The site on bacteriophage lambda head decoration protein D poses a mixed chemical problem. It consists mostly of loops, where nonpolar side chains and exposed backbone lie close to lysines and acidic residues, so a binder has to cover greasy surface while accommodating the charges around it.

The target sequence is: MASLETMTGVTYDELIAGPEVATMTKNVTFKSGTNVKRGALLSIDAGTGKVIATPAAIAAVEADAEHNIEAQDAVPAGVAVYIAKEDVDASAADAVGTVYTRGFFNREKLIASTGDTVTGHEEELRGVGIVLSSLK

The starting nanobody is: QVQLVEYGGGSVQAGGYLRLSCVASGSNFVYYSMGWYRQAPGKERELVASISYEGKINYADSVKGRFTISRDNAKNTVYLQMNSLKPEDTAVYYCAAEPGWAPGYRYWGQGTQVTVSS

Backbone model:
Amino acid sequence: MASLETMTGVTYDELIAGPEVATMTKNVTFKSGTNVKRGALLSIDAGTGKVIATPAAIAAVEADAEHNIEAQDAVPAGVAVYIAKEDVDASAADAVGTVYTRGFFNREKLIASTGDTVTGHEEELRGVGIVLSSLK
Amino acid sequence: QVQLVEYGGGSVQAGGYLRLSCVASGSNFVYYSMGWYRQAPGKERELVASISYEGKINYADSVKGRFTISRDNAKNTVYLQMNSLKPEDTAVYYCAAEPGWAPGYRYWGQGTQVTVSS
Repeated sequence: MASLETMTGVTYDELIAGPEVATMTKNVTFKSGTNVKRGALLSIDAGTGKVIATPAAIAAVEADAEHNIEAQDAVPAGVAVYIAKEDVDASAADAVGTVYTRGFFNREKLIASTGDTVTGHEEELRGVGIVLSSLK
Repeated sequence: QVQLVEYGGGSVQAGGYLRLSCVASGSNFVYYSMGWYRQAPGKERELVASISYEGKINYADSVKGRFTISRDNAKNTVYLQMNSLKPEDTAVYYCAAEPGWAPGYRYWGQGTQVTVSS
């Protein structure tokens, strides 16, 4: 038997691309206000150490003295370090959920925040042992 | 993208009160530590009060007991209730957001003038 999809349902959704990189998981605390689906890119909130959905970058704002607008520096996107193994609804309060810390994943099944991309996080993910498939 | 818009500034006599609000647009309000800063002419911008999403609050010593910060996460809004105002509280007040994933960065509103006359 090469691969048997489990009764949990989520394993046959093709999130895991194959066994080439062993999956590793752990339980983490998701920060209150966070709601993610299986496959979401995840970052760590520096102030609390809790897990959040990887935020998109915020563009710089140029100064406009005519409209009393001050310049603002760009804010980088979050650093993606985990993949959500399961749906986690921490919208009302902190919640414990399971994440992948390593593995080989289908890039088309990963979920980036609005205004962000999966590709933009590929190098940092590879640095922690999360490898993405090629596009089909 | 986040935009911060401050409301509630104005002129008031010493001993009076004002309530400022700051409305944030965008999707990441829950990941921000929010704050109020102020800047008087010729001075550096200074922290007045901050509040994290979970409600952890800090105040500058000069405003403790007189100012109260709060947030309404459902409305993406942070408030500053300013009581017992003094002329030295006169400044432009700025709302700021510090992203939890990028410590040291702050995103600023345009500011609202508060003037306290004797």

Every structure and binding outcome here is computed, and none is measured. Numbering is sequential along each chain and follows no antibody scheme.

Initially, the binder's CDR3 lies across target I52, P55, I58, V75 and P76, while CDR1 and CDR2 meet the target loop from K31 to T34. Each mutant is built from and compared with the incumbent, the best design so far, and all substitutions are in the binder.

G100R with Y107S, both in CDR3, sharply reduces predicted binding. In the incumbent, G100 forms a backbone-to-backbone hydrogen bond with target A46, and Y107 rests against target I58 and Q72. The mutant cannot be placed reliably, so the cause could be the added bulk and charge, the missing ring, or both.

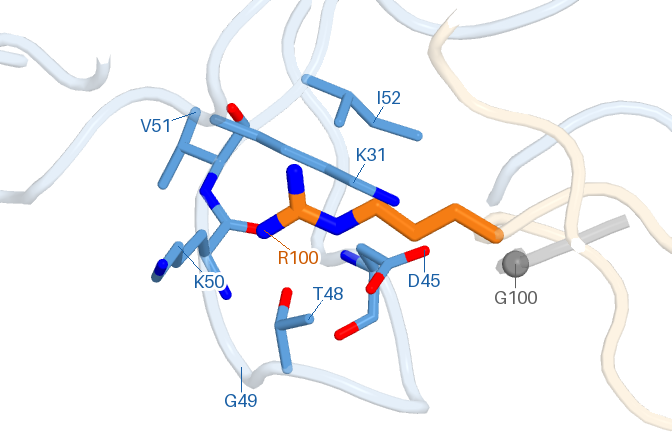
G100R is overlaid on the incumbent's pose, with the old residue gray, the new one orange, and target residues including K31, D45 and K50 blue. Only one of the repeated predictions is pictured each time, with dashes for its possible hydrogen bonds; only those that persist from model to model count as bonds in the text.

With N28L in CDR1, computed binding goes down. N28 only grazes target P55, and the leucine mutant has no dependable pose. So marginal a contact does not explain the loss.

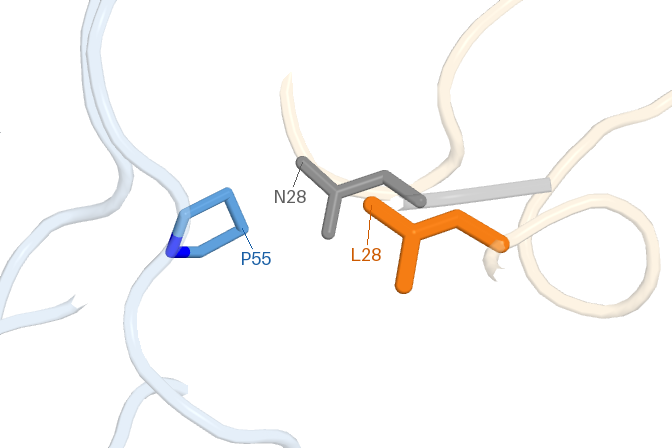
N28L is shown beside target P55.

Combining V30P in CDR1 with I57T in CDR2 improves predicted binding. P30 keeps valine's contact with target G33 and adds a hydrogen bond from its backbone to target K31, while binder Y53 now also meets target G33. Position 57 has no lasting target contact as either residue. Proline may steady the loop, but neither substitution is tested alone. Both enter the incumbent.

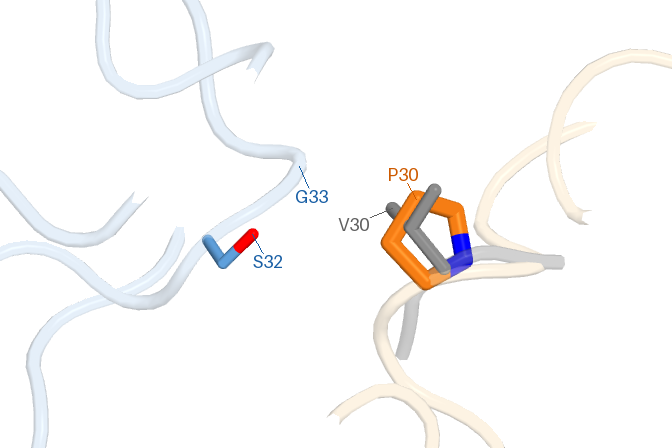
V30P is shown with target S32 and G33.

The CDR3 mutant W101A with Y105R is far less likely to bind, by the model. W101 lies against target P55, I58, V75 and G78 and hydrogen-bonds to the backbone of P76, while binder Y105 covers target V75 and P76. No trustworthy pose emerges, plausibly because a methyl group and a charged chain cannot replace aromatic rings on this nonpolar patch.

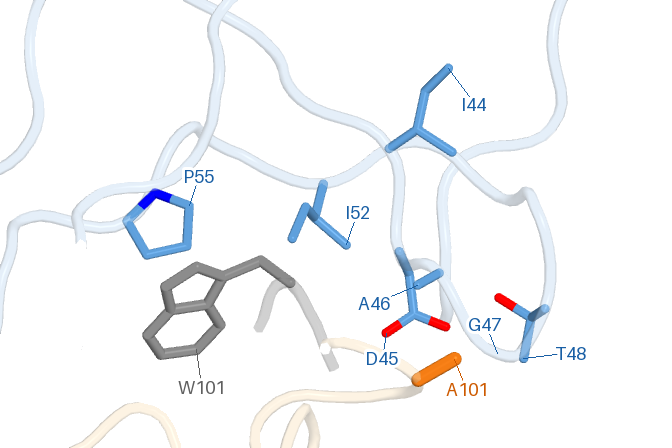
W101A is overlaid on the incumbent's pose near target A46, I52 and P55.

Computed binding drops steeply for N28D with R106F. In the incumbent, N28 brushes target P55, and R106 in CDR3 scarcely reaches target Q72. The pair makes the binder more negative and leaves its placement uncertain, but these faint contacts do not account for the result.

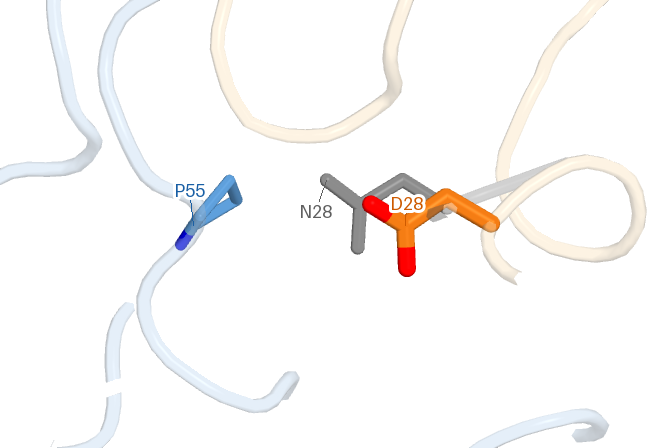
N28D is overlaid on the incumbent's pose beside target P55.

Y53S in CDR2 raises computed binding and is carried forward. The tyrosine leans on target S32 and G33, whereas serine hydrogen-bonds to target K31. Its binder neighbour E54 gains packing against target T48 and a salt bridge to target K50. The smaller side chain probably lets CDR2 settle against these lysines.

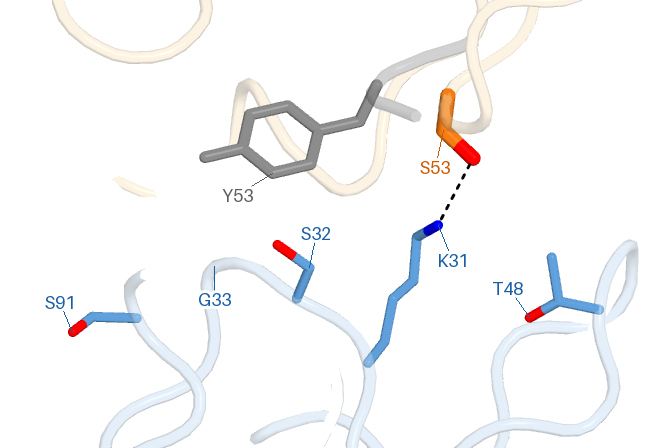
Y53S is shown with target K31, S32, G33 and T48.

For S53N with G100A, predicted binding is reduced. N53 replaces serine's hydrogen bond to target K31 with one from its backbone, lies against that lysine and also bonds to target D45. A100 keeps the backbone bond to target A46 and adds contact with D45. The interface looks richer, so the contacts leave the decline unexplained.

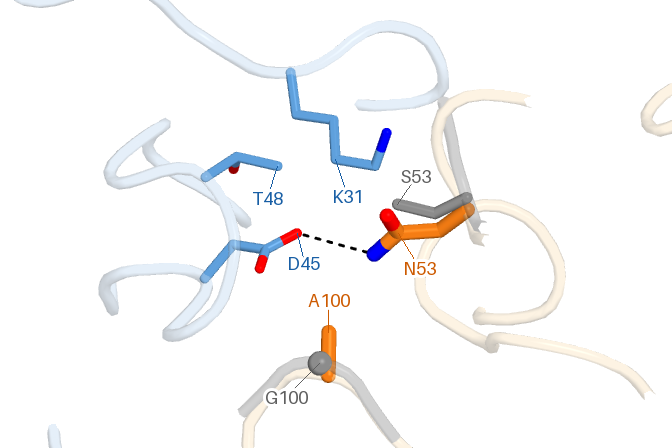
S53N and G100A are shown with target K31, D45 and T48.

Y105N makes the nanobody less likely to bind, by the model. Tyrosine spans target V75 and P76, but asparagine reaches only V75. Aromatic faces sit well against proline rings, and losing that pairing is a likely cost.

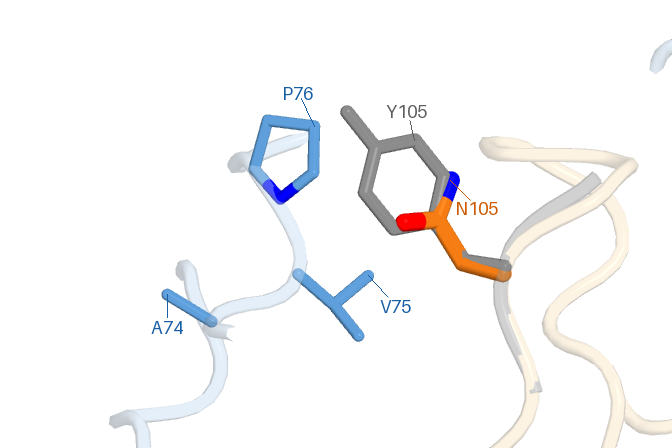
Y105N is shown beside target A74, V75 and P76.

W101L greatly reduces predicted binding. The indole touches target I52, P55, I58, V75 and G78, and the residue hydrogen-bonds to the backbone of target P76. With leucine, no convincing bound arrangement is found. This single substitution suggests that hydrophobicity is insufficient here, and that tryptophan's broad shape, its ring NH or both are needed.

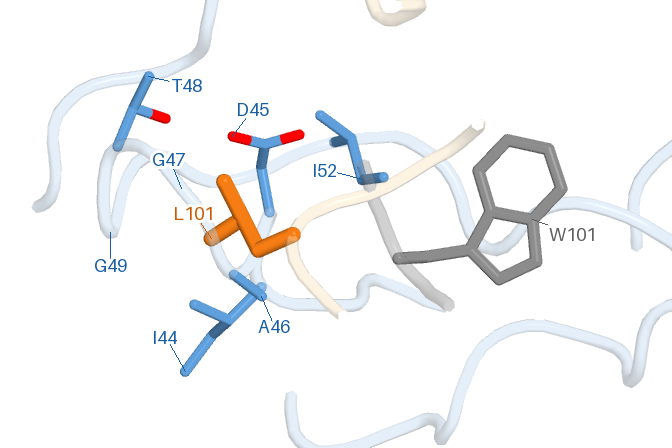
W101L is overlaid on the incumbent's pose near target D45, A46 and I52.

When G100R is paired with Y107K, computed binding falls a long way. R100 retains the backbone bond to target A46 and adds further hydrogen bonding to that backbone. K107 gives up tyrosine's contact with target I58, keeps Q72, and reaches V75 and the backbone of D73. Binder Y31 loses contact with target K31. Arginine may sit poorly near the target's lysines, though this mutant alone cannot assign the loss.

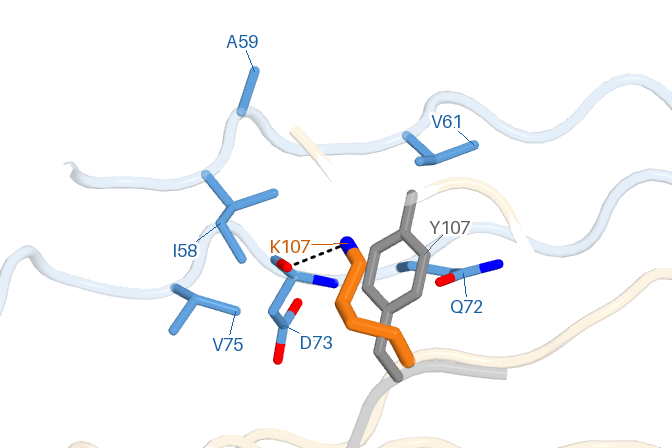
Y107K is shown with target I58, Q72, D73 and V75.

A102V with Y105D leaves predicted binding much reduced. Valine extends position 102 from target P76 to V75 as well, but D105 loses tyrosine's hold on both. Binder Q1 also loses its hydrogen bond to the backbone of target A59. A carboxylate seems ill suited to this nonpolar stretch, although valine may share the blame.

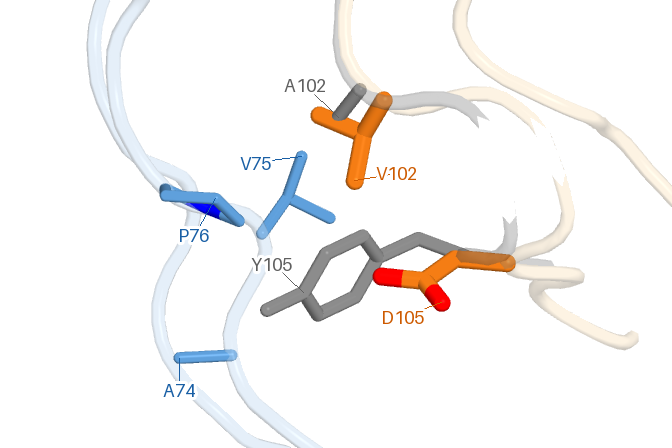
A102V and Y105D are shown with target A74, V75 and P76.

With G100V and Y107K, computed binding goes up, and this mutant becomes the incumbent. V100 exchanges glycine's backbone bond to target A46 for packing against target D45. K107 leaves target Q72, lies along I58 and V75, and hydrogen-bonds to the backbones of A59 and D73, a good use of a hydrocarbon stem with an amine tip. Binder Y32 gains target I58 and binder Y105 gains target A74. Against that, binder P103 leaves target A46, and binder E54 approaches the like charge of target D45. This design differs from the G100R and Y107K mutant only at position 100, so valine is clearly favored over arginine. Lysine's own share is not isolated.

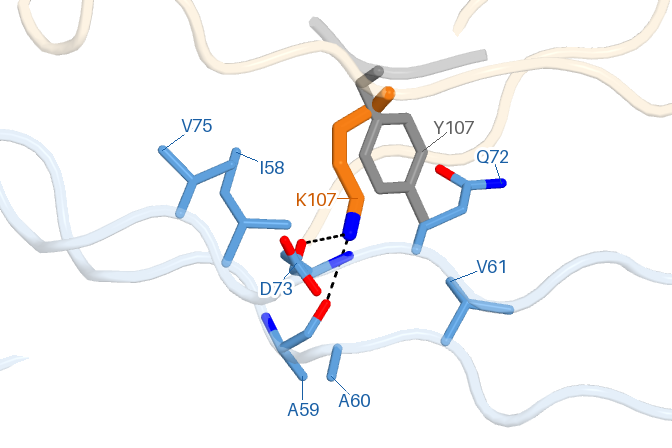
Y107K is shown with target I58, A59, D73 and V75.

Y32L in CDR1 with K107A is far less likely to bind, by the model. L32 loses tyrosine's contact with target I58. A107 merely skims target Q72, giving up lysine's packing and its bonds to the target backbone. Binder Q1 shifts from target A59 to V61, and binder W108 stops packing against target Q72. Both shorter side chains withdraw from target I58, which may contribute.

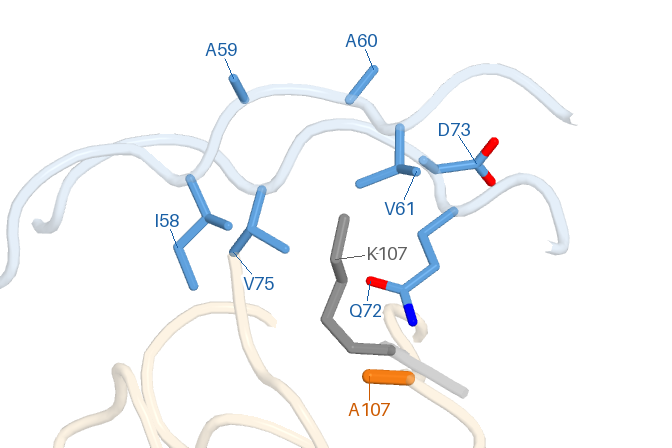
K107A is shown with target I58, A59, Q72 and D73.

Predicted binding is heavily reduced by W101L with K107Y. The pair removes the indole from the nonpolar patch and the amine that bonds to target A59 and D73, and no reliable pose results. W101L is already damaging alone in an earlier incumbent, so this says little about tyrosine at 107.

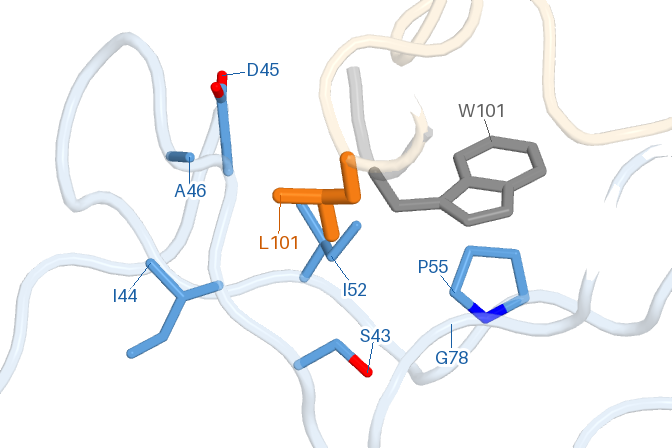
W101L is overlaid on the incumbent's pose near target I52, P55 and G78.

V100N with K107M lowers computed binding. N100 still lies against target D45, now hydrogen-bonds to it, and restores the backbone bond to target A46, which binder P103 also touches again. M107 preserves packing against target I58 and V75 but lacks an amine for the backbones of A59 and D73. Binder Q1, Y31 and Y32 lose target A59, P55 and I58, respectively. The gains around target A46 apparently fail to repay these losses.

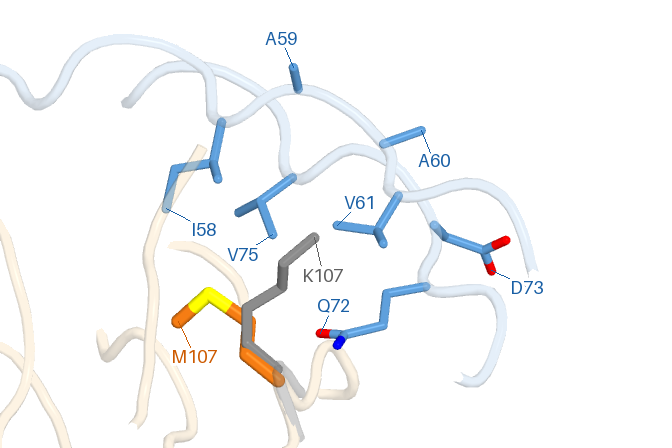
K107M is shown with target I58, A59, D73 and V75.

Y31M in CDR1 with K107Y sends computed binding sharply down. M31 stays against target K31 and I52 and touches G33 and T34, but loses tyrosine's contact with P55 and its hydrogen bonds to T34 and the A53 backbone. Y107 covers target I58, Q72 and V75 without lysine's hydrogen bonds. Binder Q1, P30 and Y32 lose contacts, while V100 and P103 gain target A46 and binder Q110 meets target N68. Packing seems a poor replacement for the lost polar bonds.

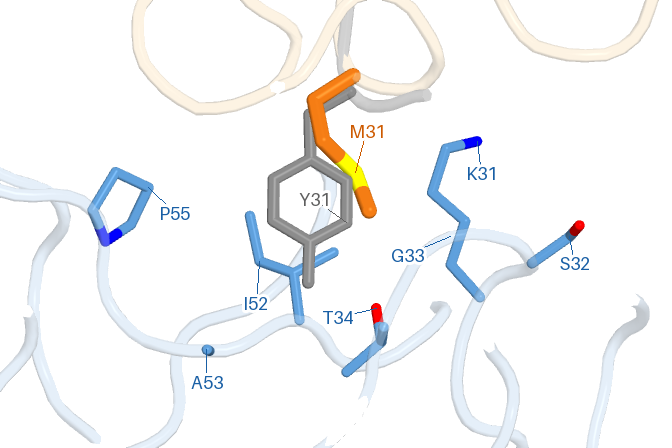
Y31M is shown with target K31, T34, I52, A53 and P55.

The mutant carrying Y31L and Y105F is much less likely to bind, by the model. L31 keeps target K31 and I52 but loses P55 and the hydrogen bonds to T34 and A53. F105 keeps target V75 and P76 but loses A74. Again, binder V100 and P103 gain target A46 as binder P30 and Y32 lose contacts. The repeated pattern suggests that Y31 helps seat CDR1, though it is never changed alone.

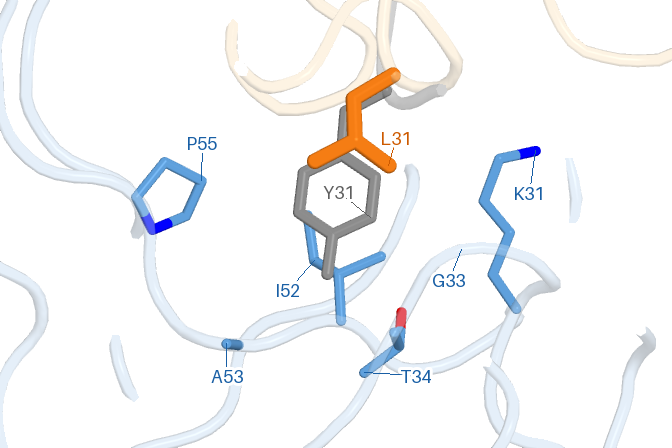
Y31L is shown with target K31, T34, I52 and A53.

W101Y with Y105W strongly reduces predicted binding. In the incumbent, W101 spans the patch from target I52 to G78, and binder Y105 follows target A74 to P76. Exchanging the rings leaves no credible pose, which suggests that their shape and placement matter beyond aromatic character.

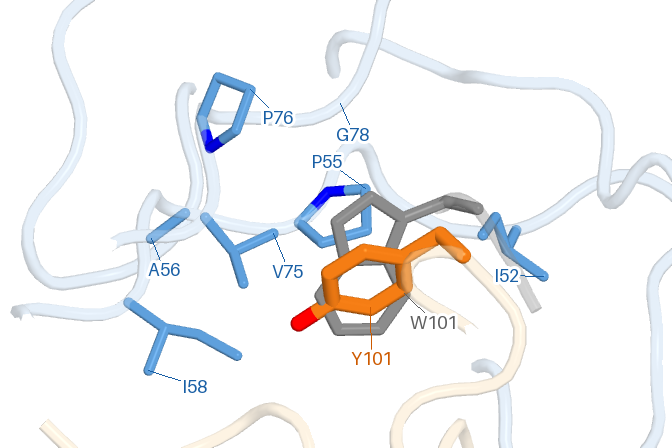
W101Y is shown with target I52, P55, I58, V75 and P76.

The best design overall carries V30P, Y53S, I57T, G100V and Y107K. Its predicted binding is greatly improved over the start, and its interface is modelled with confidence.

Its sequence is: QVQLVEYGGGSVQAGGYLRLSCVASGSNFPYYSMGWYRQAPGKERELVASISSEGKTNYADSVKGRFTISRDNAKNTVYLQMNSLKPEDTAVYYCAAEPVWAPGYRKWGQGTQVTVSS

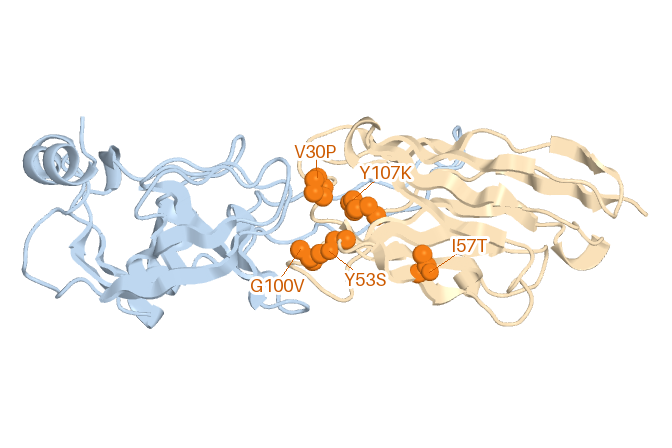
The whole complex is shown with the target pale blue, the binder pale orange, and side chains that differ from the start as orange spheres.

The predictions favor a binder that covers the target's nonpolar patch while hydrogen-bonding to the backbone around it. The clearest evidence, from single substitutions, supports tryptophan at 101 against target I52, P55, I58 and V75, tyrosine over asparagine at 105 against target V75 and P76, and small, polar serine over tyrosine at 53. Beside that serine, binder E54 pairs with target K31 and K50. Binder N28 is also worth keeping, for reasons the contacts do not reveal.

Paired substitutions give less direct support to tyrosine at 31 for bonding to target T34 and A53, tyrosine at 32 against target I58, proline at 30, and compact valine at 100 together with lysine at 107, which both packs and bonds to target backbone. The predictions disfavor arginine at 100, every tested replacement of W101, and the mutants that put a charge at 105. They also caution against pursuing hydrogen bonds near target D45 and A46 at the expense of the contacts made by CDR1 and binder K107.